Scientist: The site on NifW, a nitrogenase-protective protein from Alphaproteobacteria, mixes greasy helical side chains with charges and an exposed loop backbone. How does a minibinder cover the greasy part while satisfying the polar groups?

The target sequence is MSTILNKLQGLSAAEEFFAALDVPFEQAVLNVSRLHILKRFNENMARAKVAEMAESDQFEACQTCLASAYSDFLTSSGVKEKMFKVFKDQAPSTGFVSIDQLKTKR

The starting binder is QDFFIRIIDKIIFLLGVPNEENLIDEVRKIKKGVKSEEEKEELKKVLELAREEILEFFDDAYADDEEEREANKKAVNEIFDLLIEVVDQ

Co-folded model of the target and the binder:
Amino acid sequence: MSTILNKLQGLSAAEEFFAALDVPFEQAVLNVSRLHILKRFNENMARAKVAEMAESDQFEACQTCLASAYSDFLTSSGVKEKMFKVFKDQAPSTGFVSIDQLKTKR
Amino acid sequence: QDFFIRIIDKIIFLLGVPNEENLIDEVRKIKKGVKSEEEKEELKKVLELAREEILEFFDDAYADDEEEREANKKAVNEIFDLLIEVVDQ
């Protein structure tokens, strides 16, 4: 059984990290701040020293690091208020994780 | 396009993890599918566009932190230089 950290190293697109760690997100937020969110995620994991944690604690730690990184950039596009409204209404208006973005390969 | 986004995301993630081996292996797999000089040049062009995107990200996001900006840009350039060498081999 590979660790969660080994699994993450095999992933590529940001959407895969959110799916693997079971962290909800809106595609509009991710599209605006993709690289910022990913870089902050790595910084959070390094700061928390996730790699030094017991393997049984690493999954939840990674979840926290990614969710915090995502949350840090909610205000950059005014999406924070839209996310709050979606959670309150619990409407199925969350962004898609779209594998179809991969179909434009030439 | 899909590869372009994936390579950018992966490199940004890997800069926090000192393990370039997975990235090099990914590019080797893609290179094995390259059948012509035209496809090889297209792959190199995609890699150069990805490099430019990531360098621009650091110029913008770390504009006020020269030390971290330049360290990250150096690491990015080293990674892409290796990837281009893999494609050329």

Colleague: Every structure and outcome here is a prediction, with no binding measurements behind it. Initially, the binder's first helix lays Ile12 and Phe13 against the target's hydrophobic side chains, while its Asp9 pairs with target Arg34. From the third helix, binder Phe57 covers target Leu35, His36 and Lys39.

Scientist: Each candidate makes swaps in the incumbent, the best binder so far. Is there any binding benefit from Ile5Thr with Leu14Gln?

Colleague: Yes, a predicted benefit, so both stay. These first-helix positions turn polar: Thr5 grazes target Arg34 as isoleucine did, and Gln14 brushes target Gln9, where leucine had no steady contact. The pose shifts, adding a hydrogen bond from binder Asp60 to target His36 and losing one from binder Arg6 to target Ser12. Polar groups may suit this rim, but neither swap can be credited alone.

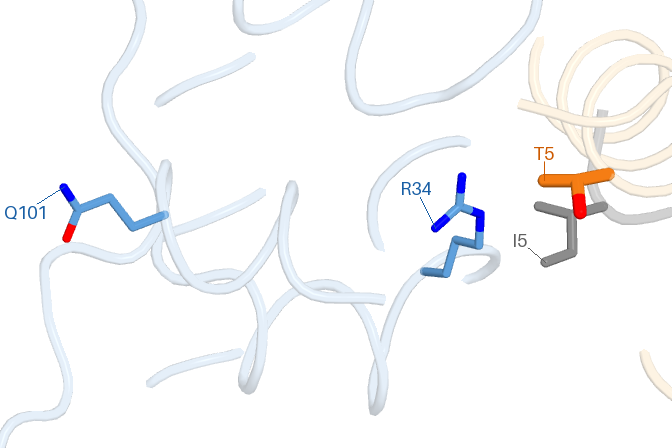
Ile5Thr near target Arg34 and Gln101, with the old side chain gray, the new one orange and target residues blue. In every panel, a dashed line is a polar contact in that particular model; the text goes by what most predictions agree on, which may be fewer bonds.

Scientist: Do Lys10Gln, Asn19His and Glu26Ser hurt or help?

Colleague: They hurt predicted binding badly, leaving no reliable pose. In the incumbent, first-helix Lys10 hydrogen-bonds to the backbone of target Gln9 and Leu11, while loop Asn19 and second-helix Glu26 only skim target Gln9 and Ser12. Losing lysine's reach and charge is a plausible cause.

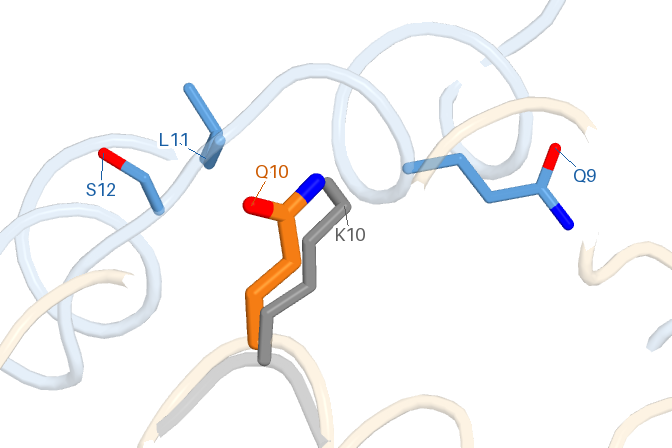
Lys10Gln beside target Gln9, Leu11 and Ser12.

Scientist: Is binding enhanced by Phe58Leu?

Colleague: Yes, enhanced in the prediction, and it is kept. Neither side chain at this third-helix position touches the target steadily, so contacts don't explain the gain.

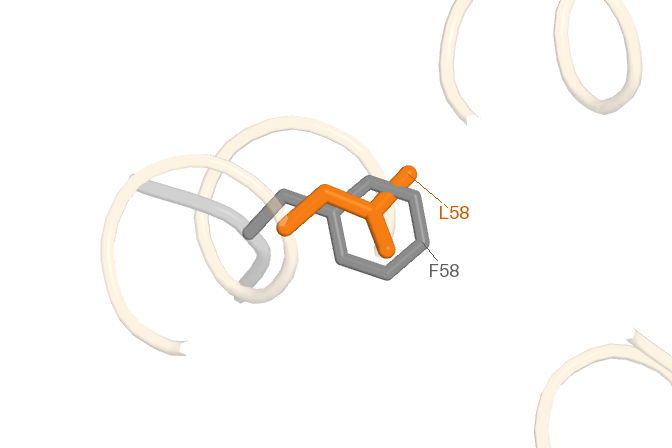
Phe58Leu, with no target residue close enough to draw.

Scientist: Any benefit from Phe57Asn with Tyr62Val?

Colleague: None. They are a large predicted liability, with no convincing placement of the binder. Both third-helix rings lay against target Lys39, and Phe57 also covered target Leu35 and His36. Smaller side chains probably leave that surface uncovered.

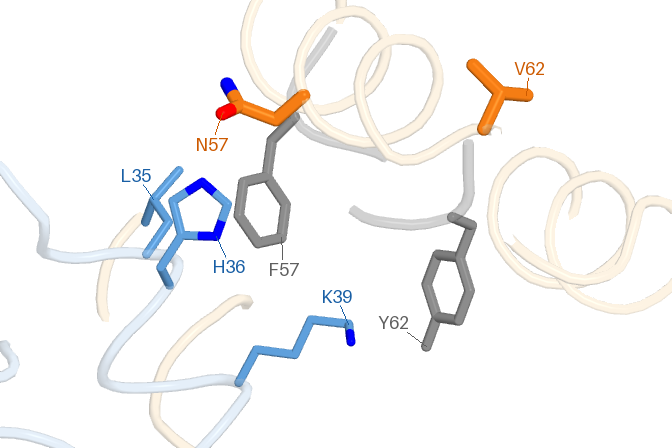
Phe57Asn and Tyr62Val laid onto the earlier pose, with target Leu35, His36 and Lys39.

Scientist: Does Phe13Val hurt or help?

Colleague: It hurts severely in the model, and the pose becomes uncertain. From the first helix, Phe13 nestles against target Phe17, Phe41 and Met45. Valine is also hydrophobic, but likely too short to fill that space.

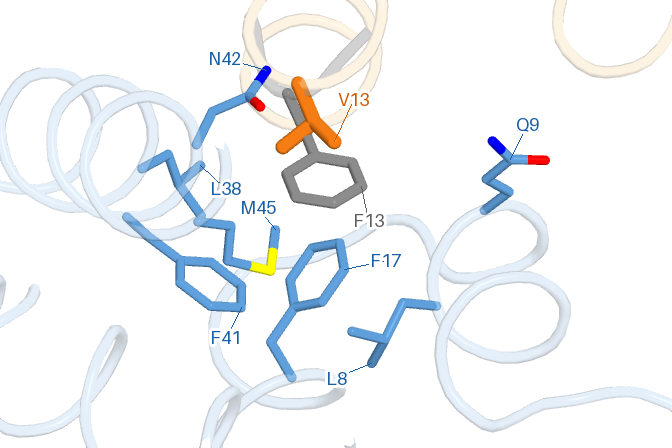
Phe13Val laid onto the earlier pose, with target residues including Phe17, Phe41, Asn42 and Met45.

Scientist: Does Ile12Leu enhance binding?

Colleague: No, predicted binding is greatly diminished, with no dependable pose. Ile12, on the first helix, rests on target Leu35 and Lys39. Leucine has the same size but branches farther from the backbone, which suggests that shape matters here.

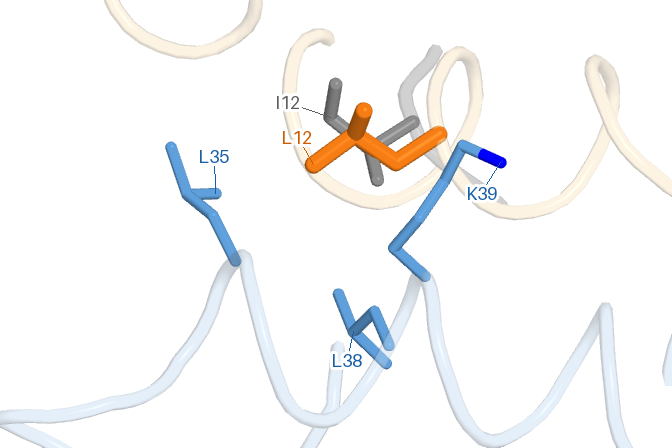
Ile12Leu beside target Leu35, Leu38 and Lys39.

Scientist: Is there a benefit from Ile12Val with Asn22Ser?

Colleague: Yes, a predicted one, and this becomes the incumbent. Val12 keeps the contacts with target Leu35 and Lys39, perhaps because it shares isoleucine's branch next to the backbone. Second-helix position 22 has no steady contact before or after. Either swap could supply the gain.

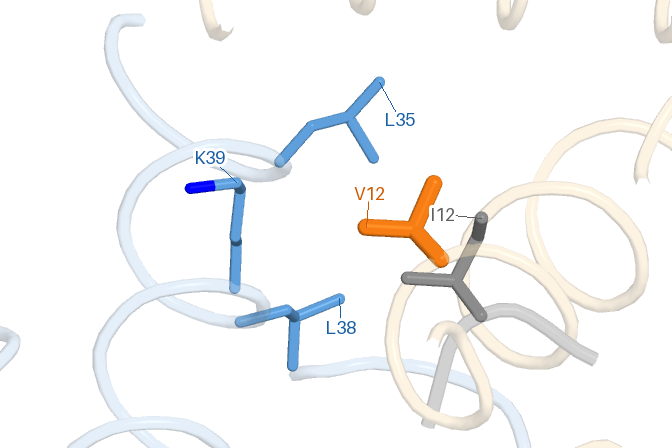
Ile12Val beside target Leu35, Leu38 and Lys39.

Scientist: Do Arg6His and Phe57Lys hurt or help?

Colleague: They hurt greatly, and the prediction finds no trustworthy pose. First-helix Arg6 lay against target Ser12, and Phe57 covered its three target neighbours. Lysine would remove the ring and bring positive charge near target Lys39, though histidine may share the blame.

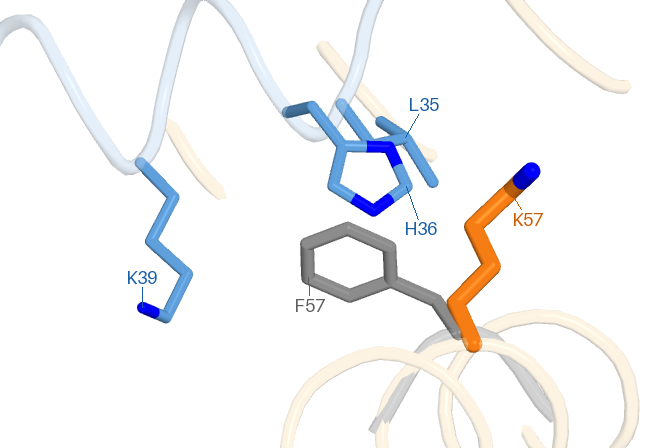
Phe57Lys laid onto the earlier pose, with target Leu35, His36 and Lys39.

Scientist: Is binding enhanced by Arg6Trp alone?

Colleague: No, the model has it sharply diminished and cannot place the binder with confidence. A flexible, positive side chain beside target Ser12 becomes a bulky, neutral ring. With target Glu16 nearby, arginine probably suits this polar edge better.

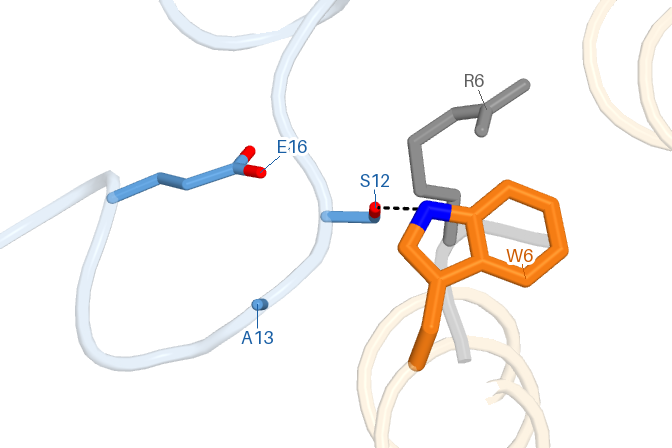
Arg6Trp beside target Ser12, Ala13 and Glu16.

Scientist: Any benefit from Asp9Thr with Asn19Ser?

Colleague: None, a major predicted liability without a credible pose. Binder Asp9 forms a salt bridge with target Arg34 and a hydrogen bond to the backbone of target Ala14. Threonine cannot supply that charge. Binder Asn19 only grazed target Gln9, so I suspect position 9, although the pair isn't separated.

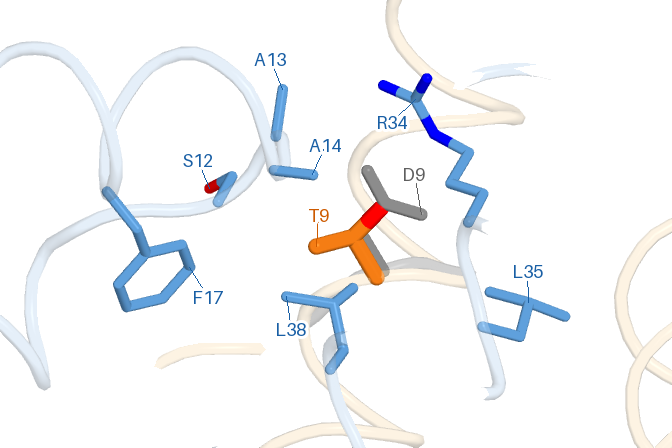
Asp9Thr laid onto the earlier pose, with target residues including Ala13, Ala14, Arg34 and Leu38.

Scientist: Does Phe80Ile hurt or help?

Colleague: It helps predicted binding and is carried forward. This fourth-helix position has no steady target contact with either residue, so the interface offers no explanation.

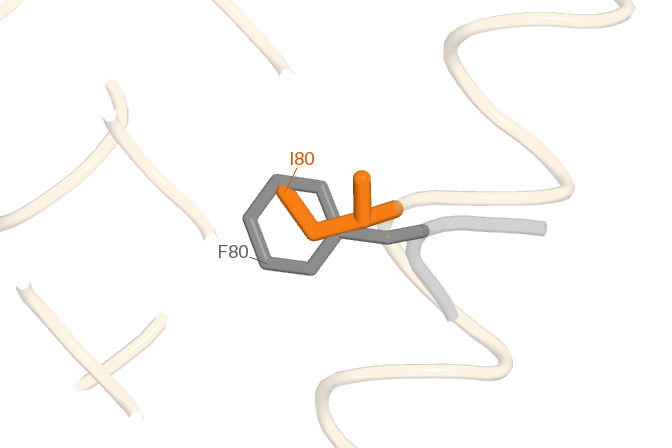
Phe80Ile, with no target residue near enough to show.

Scientist: Is binding enhanced by Asp2Ser, Ile8Thr and Val12Ile together?

Colleague: Yes, enhanced in the model, and all three are kept. The restored Ile12 touches target Leu38 as well as Leu35, where valine now touched only Leu35, and its backbone hydrogen-bonds to target Asn42. First-helix Thr8 loosens isoleucine's contact with target Leu35, while position 2, in the opening loop, stays clear of the target. Binder Lys10 gains a hydrogen bond to target Ser12, and binder Gln14 and Pro18 gain bonds to target Gln9, though binder Asn19 loses one. No single swap can claim the improvement.

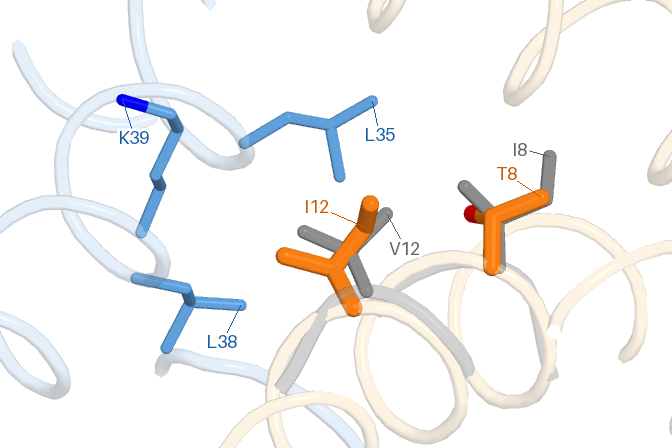
Val12Ile and Ile8Thr beside target Leu35, Leu38 and Lys39.

Scientist: Any benefit from Asp9Glu?

Colleague: None. It is a large predicted liability. Glutamate keeps the bonds to target Arg34 and Ala14, and even reaches target Leu35. But the pose shifts: binder Ile12 leaves Leu35, Thr5 leaves Arg34, and Lys10 trades its bond to target Ser12 for one to the backbone of target Gln9. The extra carbon seems to preserve the salt bridge at its neighbours' expense.

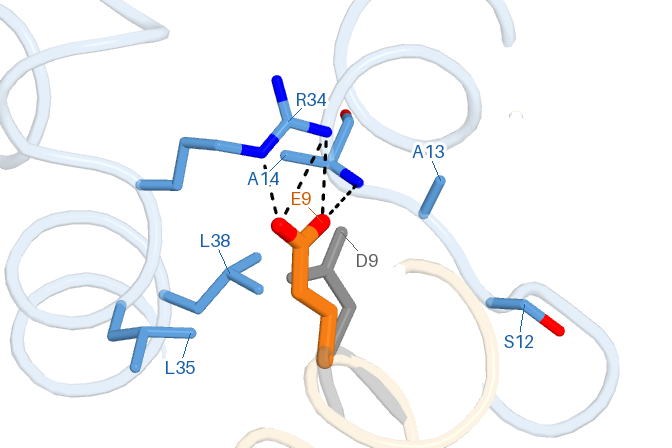
Asp9Glu with the old binder laid onto the new pose, near target residues including Ala14, Arg34 and Leu35.

Scientist: Do Val17Phe, Glu26Arg and Phe57Glu hurt or help?

Colleague: They hurt heavily, with no settled pose predicted. Loop Val17 sat against target Gln9, Glu26 hydrogen-bonded to target Ser12, and Phe57 covered the patch around target Leu35. Added bulk, reversed charge or the missing ring could each be responsible.

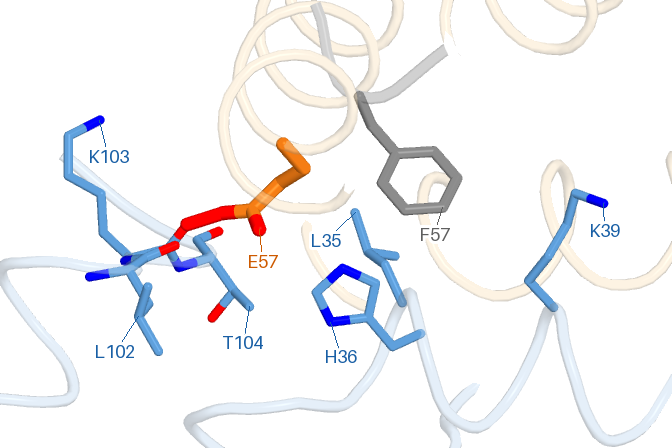
Phe57Glu with target residues including Leu35, His36 and Lys39.

Scientist: Is binding enhanced by Glu56Gln with Tyr62Trp?

Colleague: No, it is predicted to diminish. Third-helix position 56 makes no steady contact either way, and Trp62 rests on target Lys39 as tyrosine did. Elsewhere, binder Lys10 and Gln14 lose hydrogen bonds, and Ile12 loses target Leu38. The larger ring may disturb the fit, but that isn't isolated.

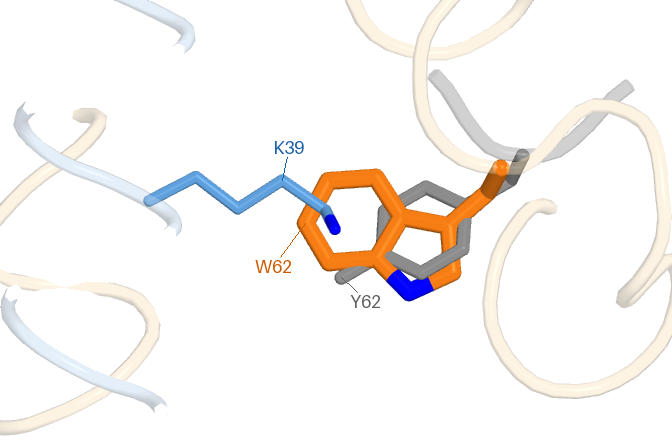
Tyr62Trp with the old binder laid onto the new pose, beside target Lys39.

Scientist: Any benefit from Phe57Tyr?

Colleague: None, and the predicted loss is large. The ring still meets target Leu35, His36 and Lys39, but the pose moves. Binder Lys10 loses its bonds to target Gly10 and Ser12, and Ile12 again loses target Leu38. Apparently even an added hydroxyl is hard to accommodate, so being aromatic isn't enough.

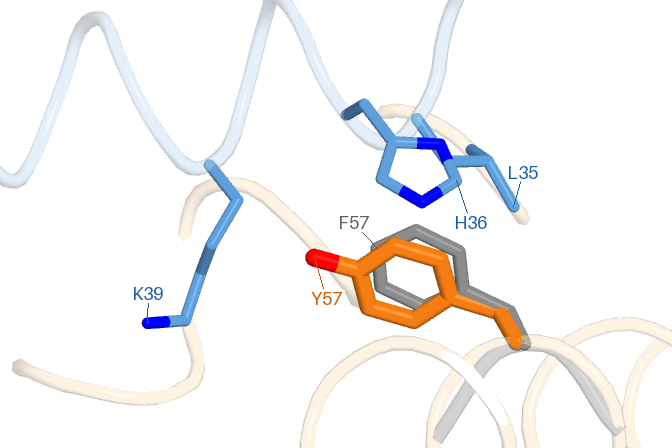
Phe57Tyr with the old binder laid onto the new pose, beside target Leu35, His36 and Lys39.

Scientist: Do Gln1Ile and Thr8Pro hurt or help?

Colleague: They hurt predicted binding greatly. At the binder's tip, Gln1 touched target Ala13 and hydrogen-bonded to target Glu15, and isoleucine does neither. Pro8 sits closer against target Leu35 than threonine did, but proline lacks the backbone hydrogen a helix needs and may distort it. The pose shifts, and binder Arg6 gives up its salt bridge with target Glu16 and approaches the like-charged target Arg34.

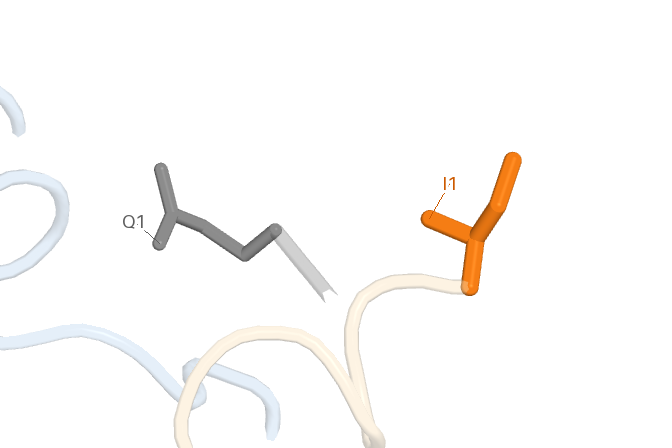
Gln1Ile with the old binder laid onto the new pose, and no target residue close enough to draw.

Scientist: Is binding enhanced by Ser22Ala with Glu53His?

Colleague: No, it is essentially unaltered in the prediction, so the incumbent stays. Ala22 loses serine's hydrogen bond to the backbone of target Gln9. Third-helix His53 gives up a salt bridge with target Arg106 and only brushes target Leu35. The pose shifts and binder Arg6 gains a bond to target Ser12, so the lost bonds may be dispensable or compensated.

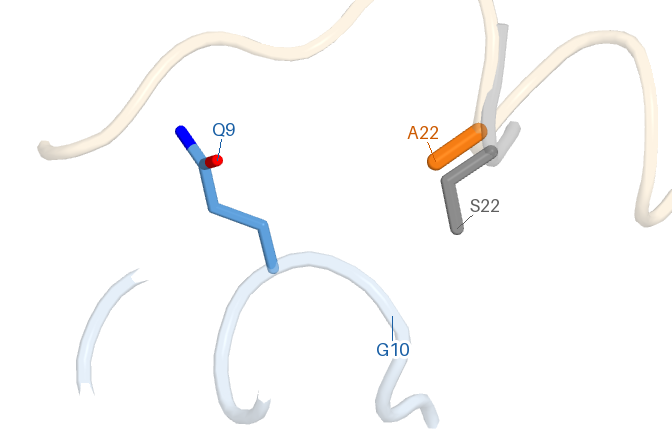
Ser22Ala beside target Gln9 and Gly10.

Scientist: Any benefit from Pro18Ala?

Colleague: None, a severe predicted liability. The backbone of this loop proline hydrogen-bonded to target Gln9, whereas alanine has no steady contact. Binder Val17 also leaves Gln9, and Lys10 loses its bonds to target Gly10 and Ser12. Proline's rigidity probably holds the loop in position.

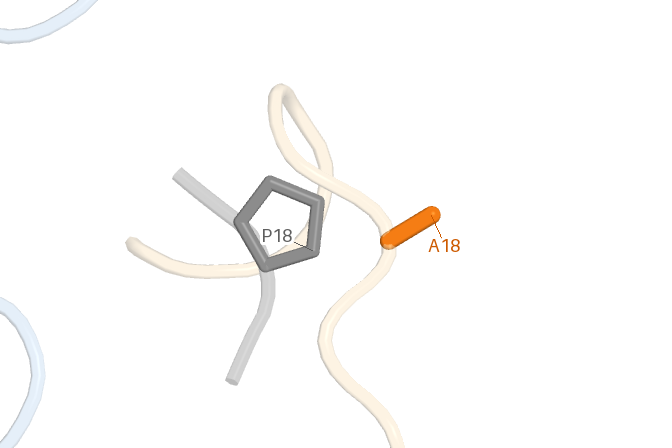
Pro18Ala, with no target residue within drawing distance.

Scientist: Which design comes out best overall?

Colleague: The incumbent carrying Asp2Ser, Ile5Thr, Ile8Thr, Leu14Gln, Asn22Ser, Phe58Leu and Phe80Ile, with isoleucine back at position 12. It is predicted to bind far better than the start, and its modelled interface is confident.

Its sequence is QSFFTRITDKIIFQLGVPNEESLIDEVRKIKKGVKSEEEKEELKKVLELAREEILEFLDDAYADDEEEREANKKAVNEIIDLLIEVVDQ

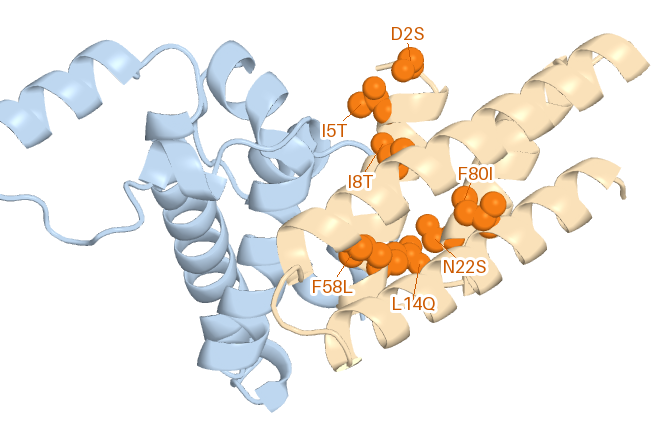
The final complex, with the target pale blue, the binder pale orange and side chains that differ from the start as orange spheres.

Scientist: So what does this target want from a binder?

Colleague: The predictions favor a closely fitted hydrophobic centre. That means phenylalanine at binder position 13 against target Phe17, Phe41 and Met45, isoleucine or valine at 12 against target Leu35, and phenylalanine at 57 over target Leu35, His36 and Lys39.

Around it, they favor a short acid at binder position 9 for target Arg34, arginine at 6 near target Glu16, and proline at 18 beside target Gln9. Binder Lys10 along the target's loop, Tyr62 on target Lys39 and the polar rim residues Thr5, Thr8 and Gln14 also look suitable, though these positions changed only in combinations.

They disfavor shrinking the binder's Phe13, putting a bulky ring at 6 or removing proline from 18. Even conservative swaps deserve caution at the interface: leucine at 12, glutamate at 9 and tyrosine at 57 each keep much of the original chemistry, yet each is predicted to weaken binding greatly.